Mutating a nanobody against Redoxin

The target is Redoxin: MSSLFRRNATKASRTPQTSKAPQTPTAPQDRHVTLIRKPGCHLCDDAQAVIEKVCGDLGVPWEKKDITQDPQLHDQYWEQIPVVLVDGEQHTFWRVNEERLRKALTE

The starting nanobody, numbered sequentially along its chain, is: QLQLVESGGGLVQAGGSMRLSCAASGTISNYYMGWHRQAPGKQRELVAKIFYTNTDYDDSVKGRFTISRDNTKNTVYLQMNSLKVEDTAVYYCAAKLPTPGAKNYWGQGTQVTVSS

The two are predicted to dock like this:
């Protein structure tokens, strides 16, 4: 069984519950953009348009989260929305620069 | 500990105007300041926010409400014009430093009731 060594060593030492240390994946499908927003927010609409364009061009998956549906998100982000996360880390807030977002996703 | 006290709420006819005030116990010049509201059976929602001279509004109040601040008085205002029955809510003032994970400071709220 070629996996015996792997099963013992990798499972014990590779328990990936450790820190969320930043790993910048190279493949677009391994990257992720999150837009934290609310309804009725023009800045959020502007940010979403940039994300749709950049992520569409690069093939990067993205999602939006509505702070009005989650009181903890509301308390955490109300002052900064829209907030853009790249791979779970805050990239920018209020305004999104297209070139900076492309760099974050390709470098 | 920053403390916030709202005032200025009450009963007003639809189409009327009202100004809310939020007095802070200390310097607010470097805080994000916001007005939120909560109607019965709804979650609290952001109505307006201000940081330095940058303001932003919920679409439902844009053109009718104005947030402003007077840093010399440590006070934030919400001028509400062309009030609608749908604006009826408890209005809360909030403050937060621009540091990740910073604490929210909330006032006790002031009731605004808009009658037709």

All structures and binding outcomes here are computed predictions rather than measurements.

The first variant is P98→N, at a nanobody CDR3 position with no steady contact to the target. For this mutation, predicted binding is higher. The asparagine finds no steady partner either, and framework H36 loses its packing against target H74, so the contacts do not explain the gain. N98 enters the parent sequence, the best design so far.

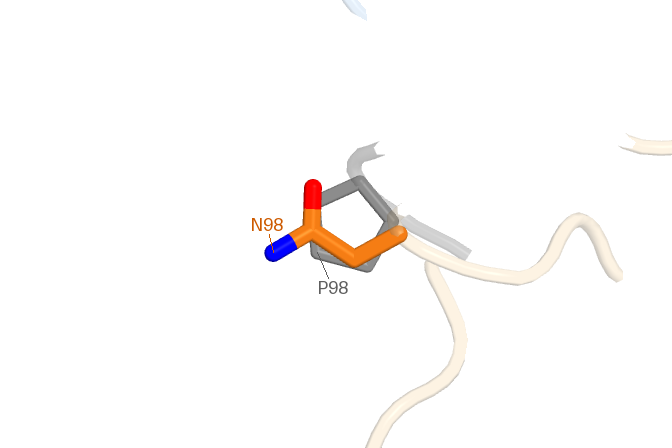
P98→N, with no target residue near enough to draw; close-ups show old side chains in gray, new ones in orange and target residues in blue. In every panel, a dashed line is a polar contact in that particular model; a bond that most other predictions lack is treated as absent in the text.

K49→E/Y57→L changes two CDR2 residues. K49 lies against target E79 and W94 and hydrogen-bonds to the I81 backbone, while Y57 only grazes target G40. The predicted outcome is a severely destabilized complex with no reliable pose, and the pair is dropped. A glutamate beside target E79 would probably be repelled, though the two mutations cannot be separated here.

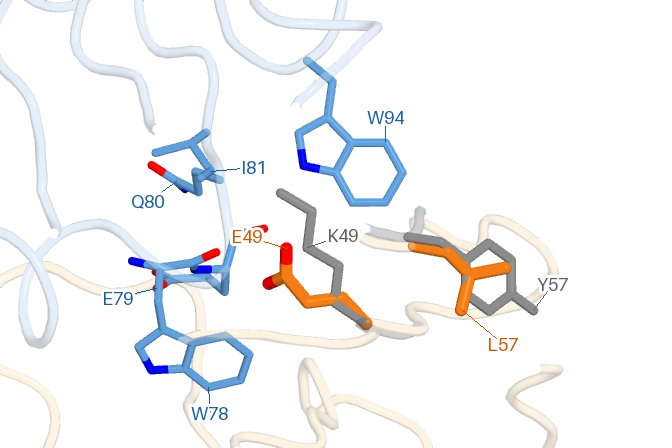
K49→E/Y57→L laid onto the parent pose, with target W78, E79, I81 and W94.

In Y32→F/N54→M, the CDR1 tyrosine starts against target E79 and the CDR2 asparagine against target W94. This variant is modelled as an improved binder. F32 touches target E79, Q80, F93 and W94, M54 stays on W94, and nanobody D56 now reaches that ring too. Less polar side chains plausibly suit this aromatic patch, although neither mutation can take the credit alone. Both join the parent sequence.

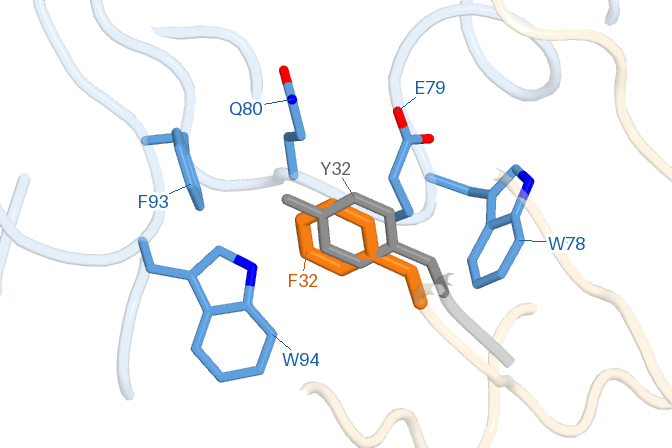
Y32→F with target E79, Q80, F93 and W94.

G34→R replaces a CDR1 glycine that just brushes target W78. According to the structural model, it sharply decreases binding, and the glycine stays. No dependable complex forms, perhaps because there is no room for arginine so near the tryptophan.

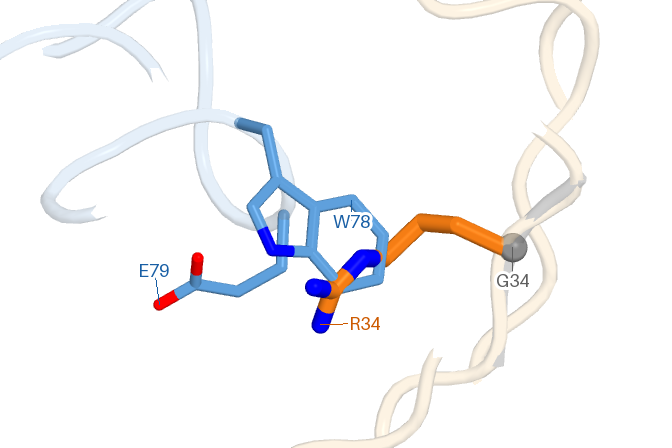
G34→R laid onto the parent pose, with target W78 and E79.

Next is D58→L/K96→N. D58 in CDR2 forms a salt bridge with target K38, while K96 in CDR3 forms one with target E79 and hydrogen-bonds to the helical backbone at D75 and Q76. For this pair, predicted binding is far lower, with no settled pose, and neither is kept. Removing both charge pairs is the likely cause, but their shares are unknown.

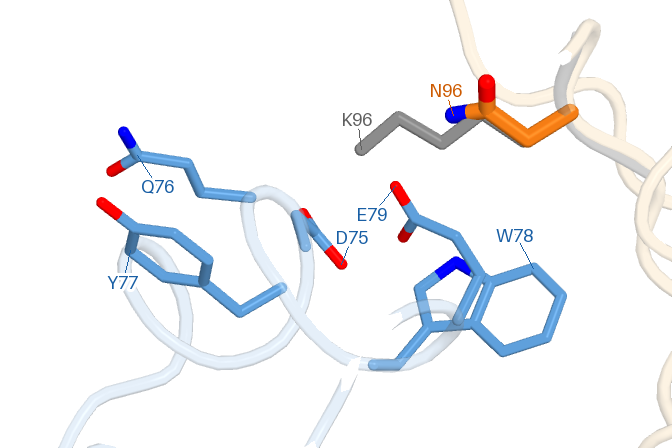
K96→N laid onto the parent pose, with target D75, Q76 and E79.

N98→F revisits the CDR3 asparagine, which now skims target Q80. The computed outcome is a complex of about unchanged stability. The new ring rests on target F93, but this apparently peripheral contact brings no net benefit, and the parent sequence keeps N98.

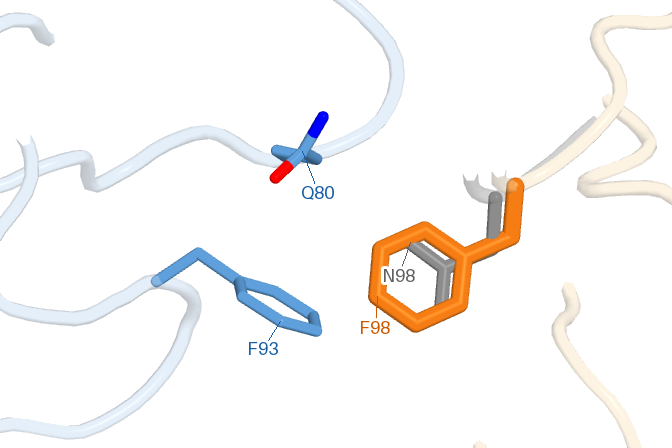
N98→F with target Q80 and F93.

F32→H/A94→Y alters the ring that touches target E79, Q80, F93 and W94, along with a CDR3 alanine set against target W78. The variant is predicted to be a badly compromised binder and is set aside. It cannot be placed with confidence. Histidine may be too polar for the aromatic patch, tyrosine too large for the alanine's space, or both.

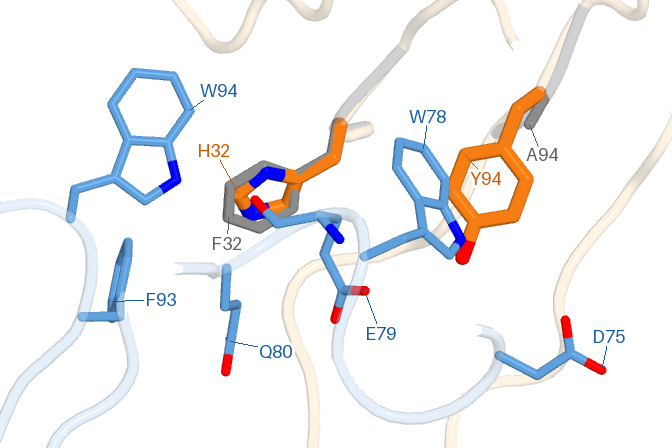
F32→H/A94→Y laid onto the parent pose, with target W78, E79, F93 and W94.

M54→I exchanges one hydrophobic residue for another where CDR2 meets target W94. In the model, this greatly decreases binding, so M54 remains. Isoleucine still touches W94, and framework Q43 picks up target P71, but nanobody F32 loses target Q80 and nanobody D56 loses W94. A stiff, β-branched side chain may disturb its neighbours, though these small shifts hardly explain so large a drop.

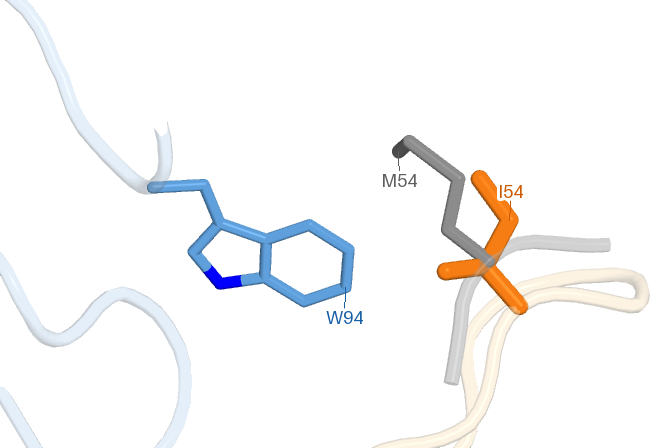
M54→I with target W94.

F32→K puts a lysine where the CDR1 ring meets target E79, Q80, F93 and W94. For this mutation, expected binding is much lower, and F32 is retained. No credible pose emerges despite the possible charge pairing with E79, which suggests that this site depends on a flat, hydrophobic ring.

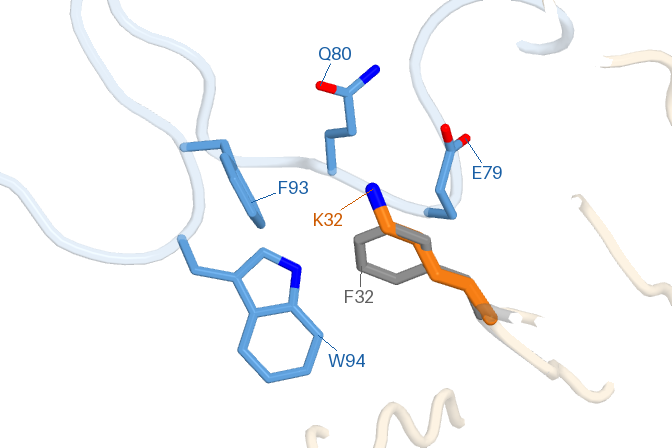
F32→K with target E79, Q80, F93 and W94.

D58→H changes only the nanobody's salt-bridge partner for target K38. The modelled result is a strongly destabilized complex with no well-defined arrangement, and the mutation is discarded. A mostly neutral histidine presumably cannot stand in for the carboxylate.

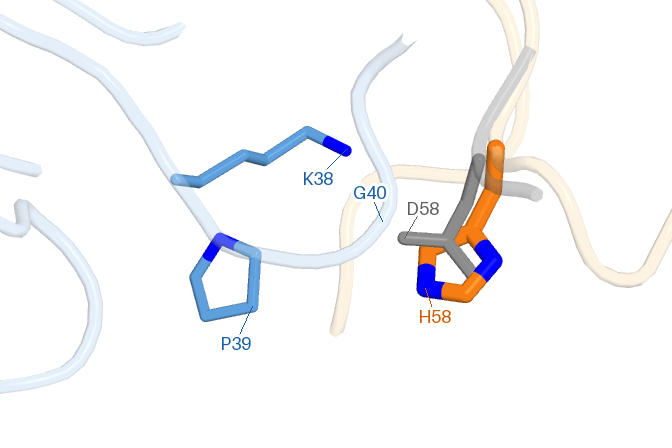
D58→H with target K38, P39 and G40.

D58→K reverses the charge of that same aspartate opposite target K38. This variant behaves in the prediction as a far weaker binder, again without a trustworthy pose, and D58 stays. Two facing lysines would probably turn an attraction into a repulsion.

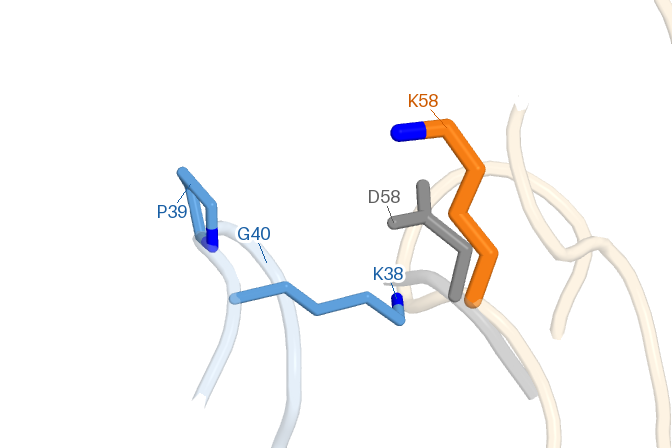
D58→K with target K38, P39 and G40.

K49→L replaces the CDR2 lysine that contacts target E79, W94 and the I81 backbone. According to the model, binding decreases steeply, so the lysine is kept. Leucine settles against target W78 and E79 but has neither the I81 hydrogen bond nor the W94 contact. Nanobody F32 and D56 also lose target Q80 and W94, respectively. Hydrophobic packing alone seems a poor substitute for lysine's reach and charged tip.

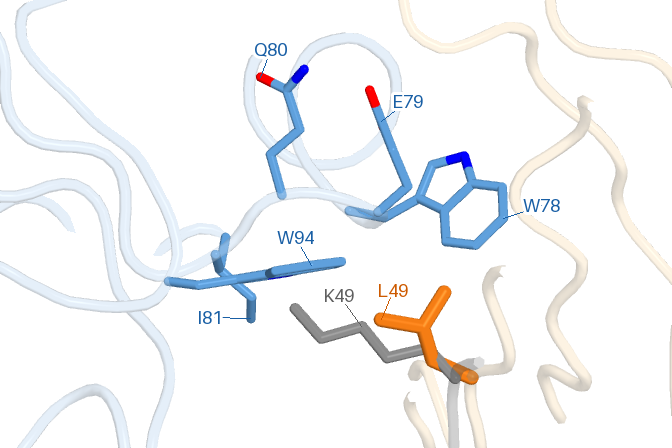
K49→L with target W78, E79, I81 and W94.

G34→Y/D56→M changes the glycine at the edge of target W78 and the CDR2 aspartate lying on target L43 and W94. For this combination, computed binding is far lower, no reliable pose is found, and neither mutation is carried forward. Tyrosine could crowd W78, as suspected for arginine, but the loss of the aspartate may matter as well.

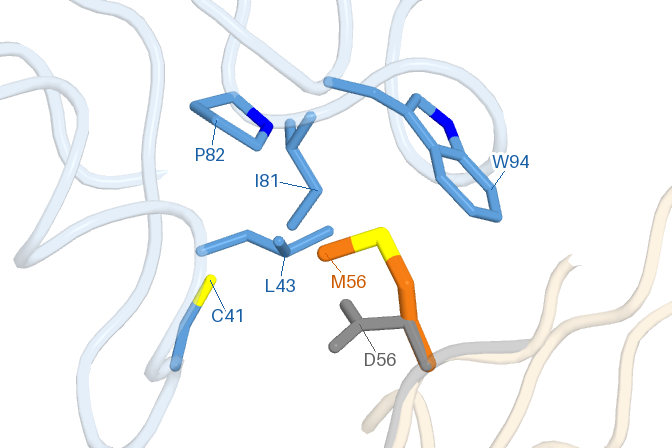
D56→M laid onto the parent pose, with target L43, I81 and W94.

N104→T concerns a CDR3 asparagine that hydrogen-bonds to target W78 and to the backbone of D75. The predicted outcome is a more stable complex. Threonine gives up the D75 bond, keeps the one to W78 and adds packing against that residue. Its compact pairing of hydroxyl and methyl groups probably suits the tryptophan, and T104 joins the parent sequence.

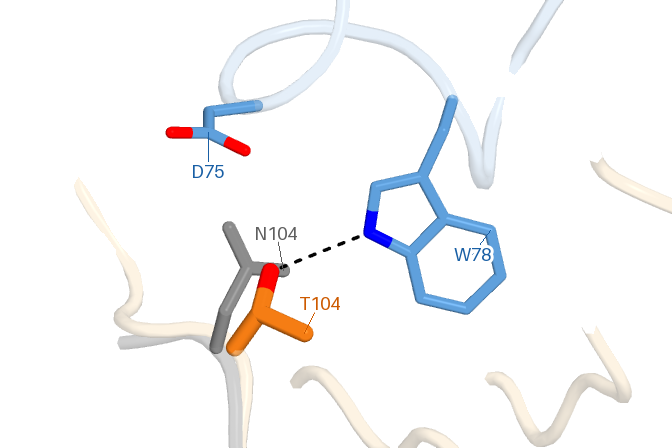
N104→T with target D75 and W78.

T104→K then swaps that threonine on target W78 for a long, charged side chain. The variant is modelled as a severely compromised binder, and T104 stays. The nanobody has no convincing placement, possibly because lysine overshoots a site that fits a short polar residue.

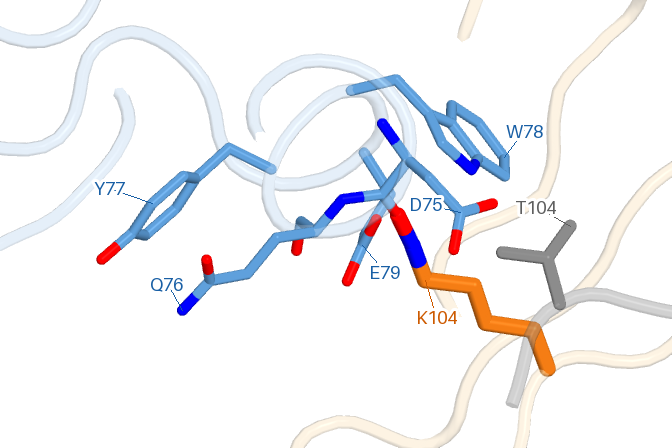
T104→K with target D75, Q76, W78 and E79.

G34→S/D58→G adds a small side chain near target W78 and removes the one paired with target K38. The model has binding greatly decreased, with the pose unresolved, and the parent sequence stands. Losing the salt bridge could be enough, given the other mutations at position 58, so little can be said about the serine.

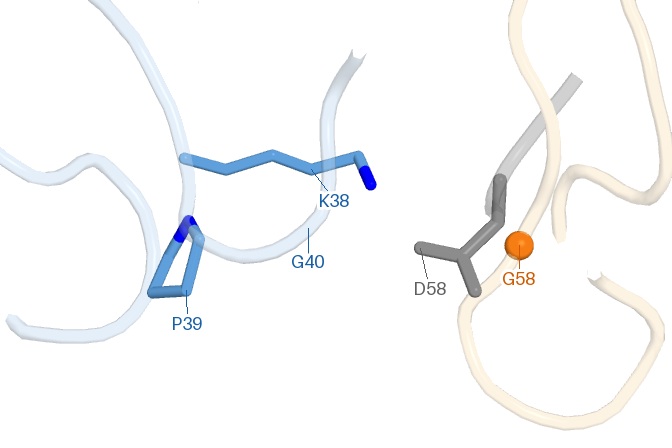
D58→G laid onto the parent pose, with target K38, P39 and G40.

D56→I places a hydrophobic residue where the nanobody's aspartate touches target L43 and W94. For this mutation, predicted binding is much lower, with no dependable pose, and D56 is kept. The contacts do not explain this, since both neighbours are hydrophobic. The aspartate's size or polarity may help CDR2 hold its shape.

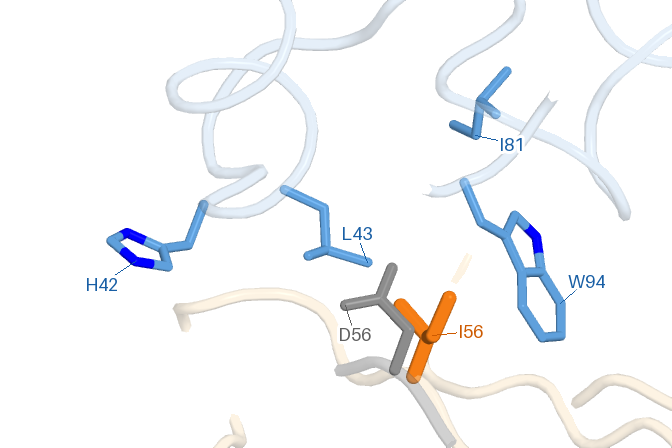
D56→I with target H42, L43, I81 and W94.

The best design overall is Y32→F/N54→M/P98→N/N104→T, which has a confidently modelled interface and is predicted to bind far better than the starting nanobody: QLQLVESGGGLVQAGGSMRLSCAASGTISNYFMGWHRQAPGKQRELVAKIFYTMTDYDDSVKGRFTISRDNTKNTVYLQMNSLKVEDTAVYYCAAKLNTPGAKTYWGQGTQVTVSS

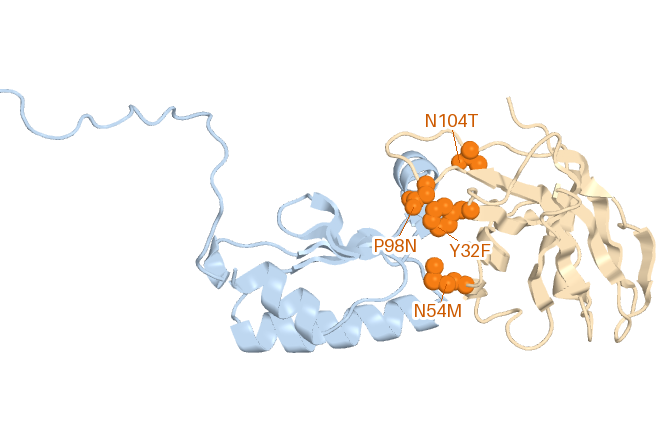
The final complex, with the target in pale blue, the nanobody in pale orange and the side chains that differ from the start as orange spheres.

The predictions favor a binder that fits closely around the target's W78 and W94 while pairing with nearby charges. On the target's F93 and W94 patch, they prefer phenylalanine at nanobody position 32 together with a flexible methionine at 54. Around target W78, they favor small residues: threonine at 104, which both packs and hydrogen-bonds, glycine at 34 and, less certainly, alanine at 94. Asparagine at 98 is preferred to proline for no evident reason, and phenylalanine does about as well.

The favored polar anchors are nanobody D58 opposite target K38 and nanobody K49 reaching past target E79 to the I81 backbone, with aspartate also retained at 56. Nanobody K96, bridging to target E79, probably belongs with them, although it is never mutated alone. The predictions argue against removing or reversing these charges, placing lysine at 32 or 104, adding bulk at 34, and using isoleucine at 54 or 56 merely because the neighbouring target surface is hydrophobic.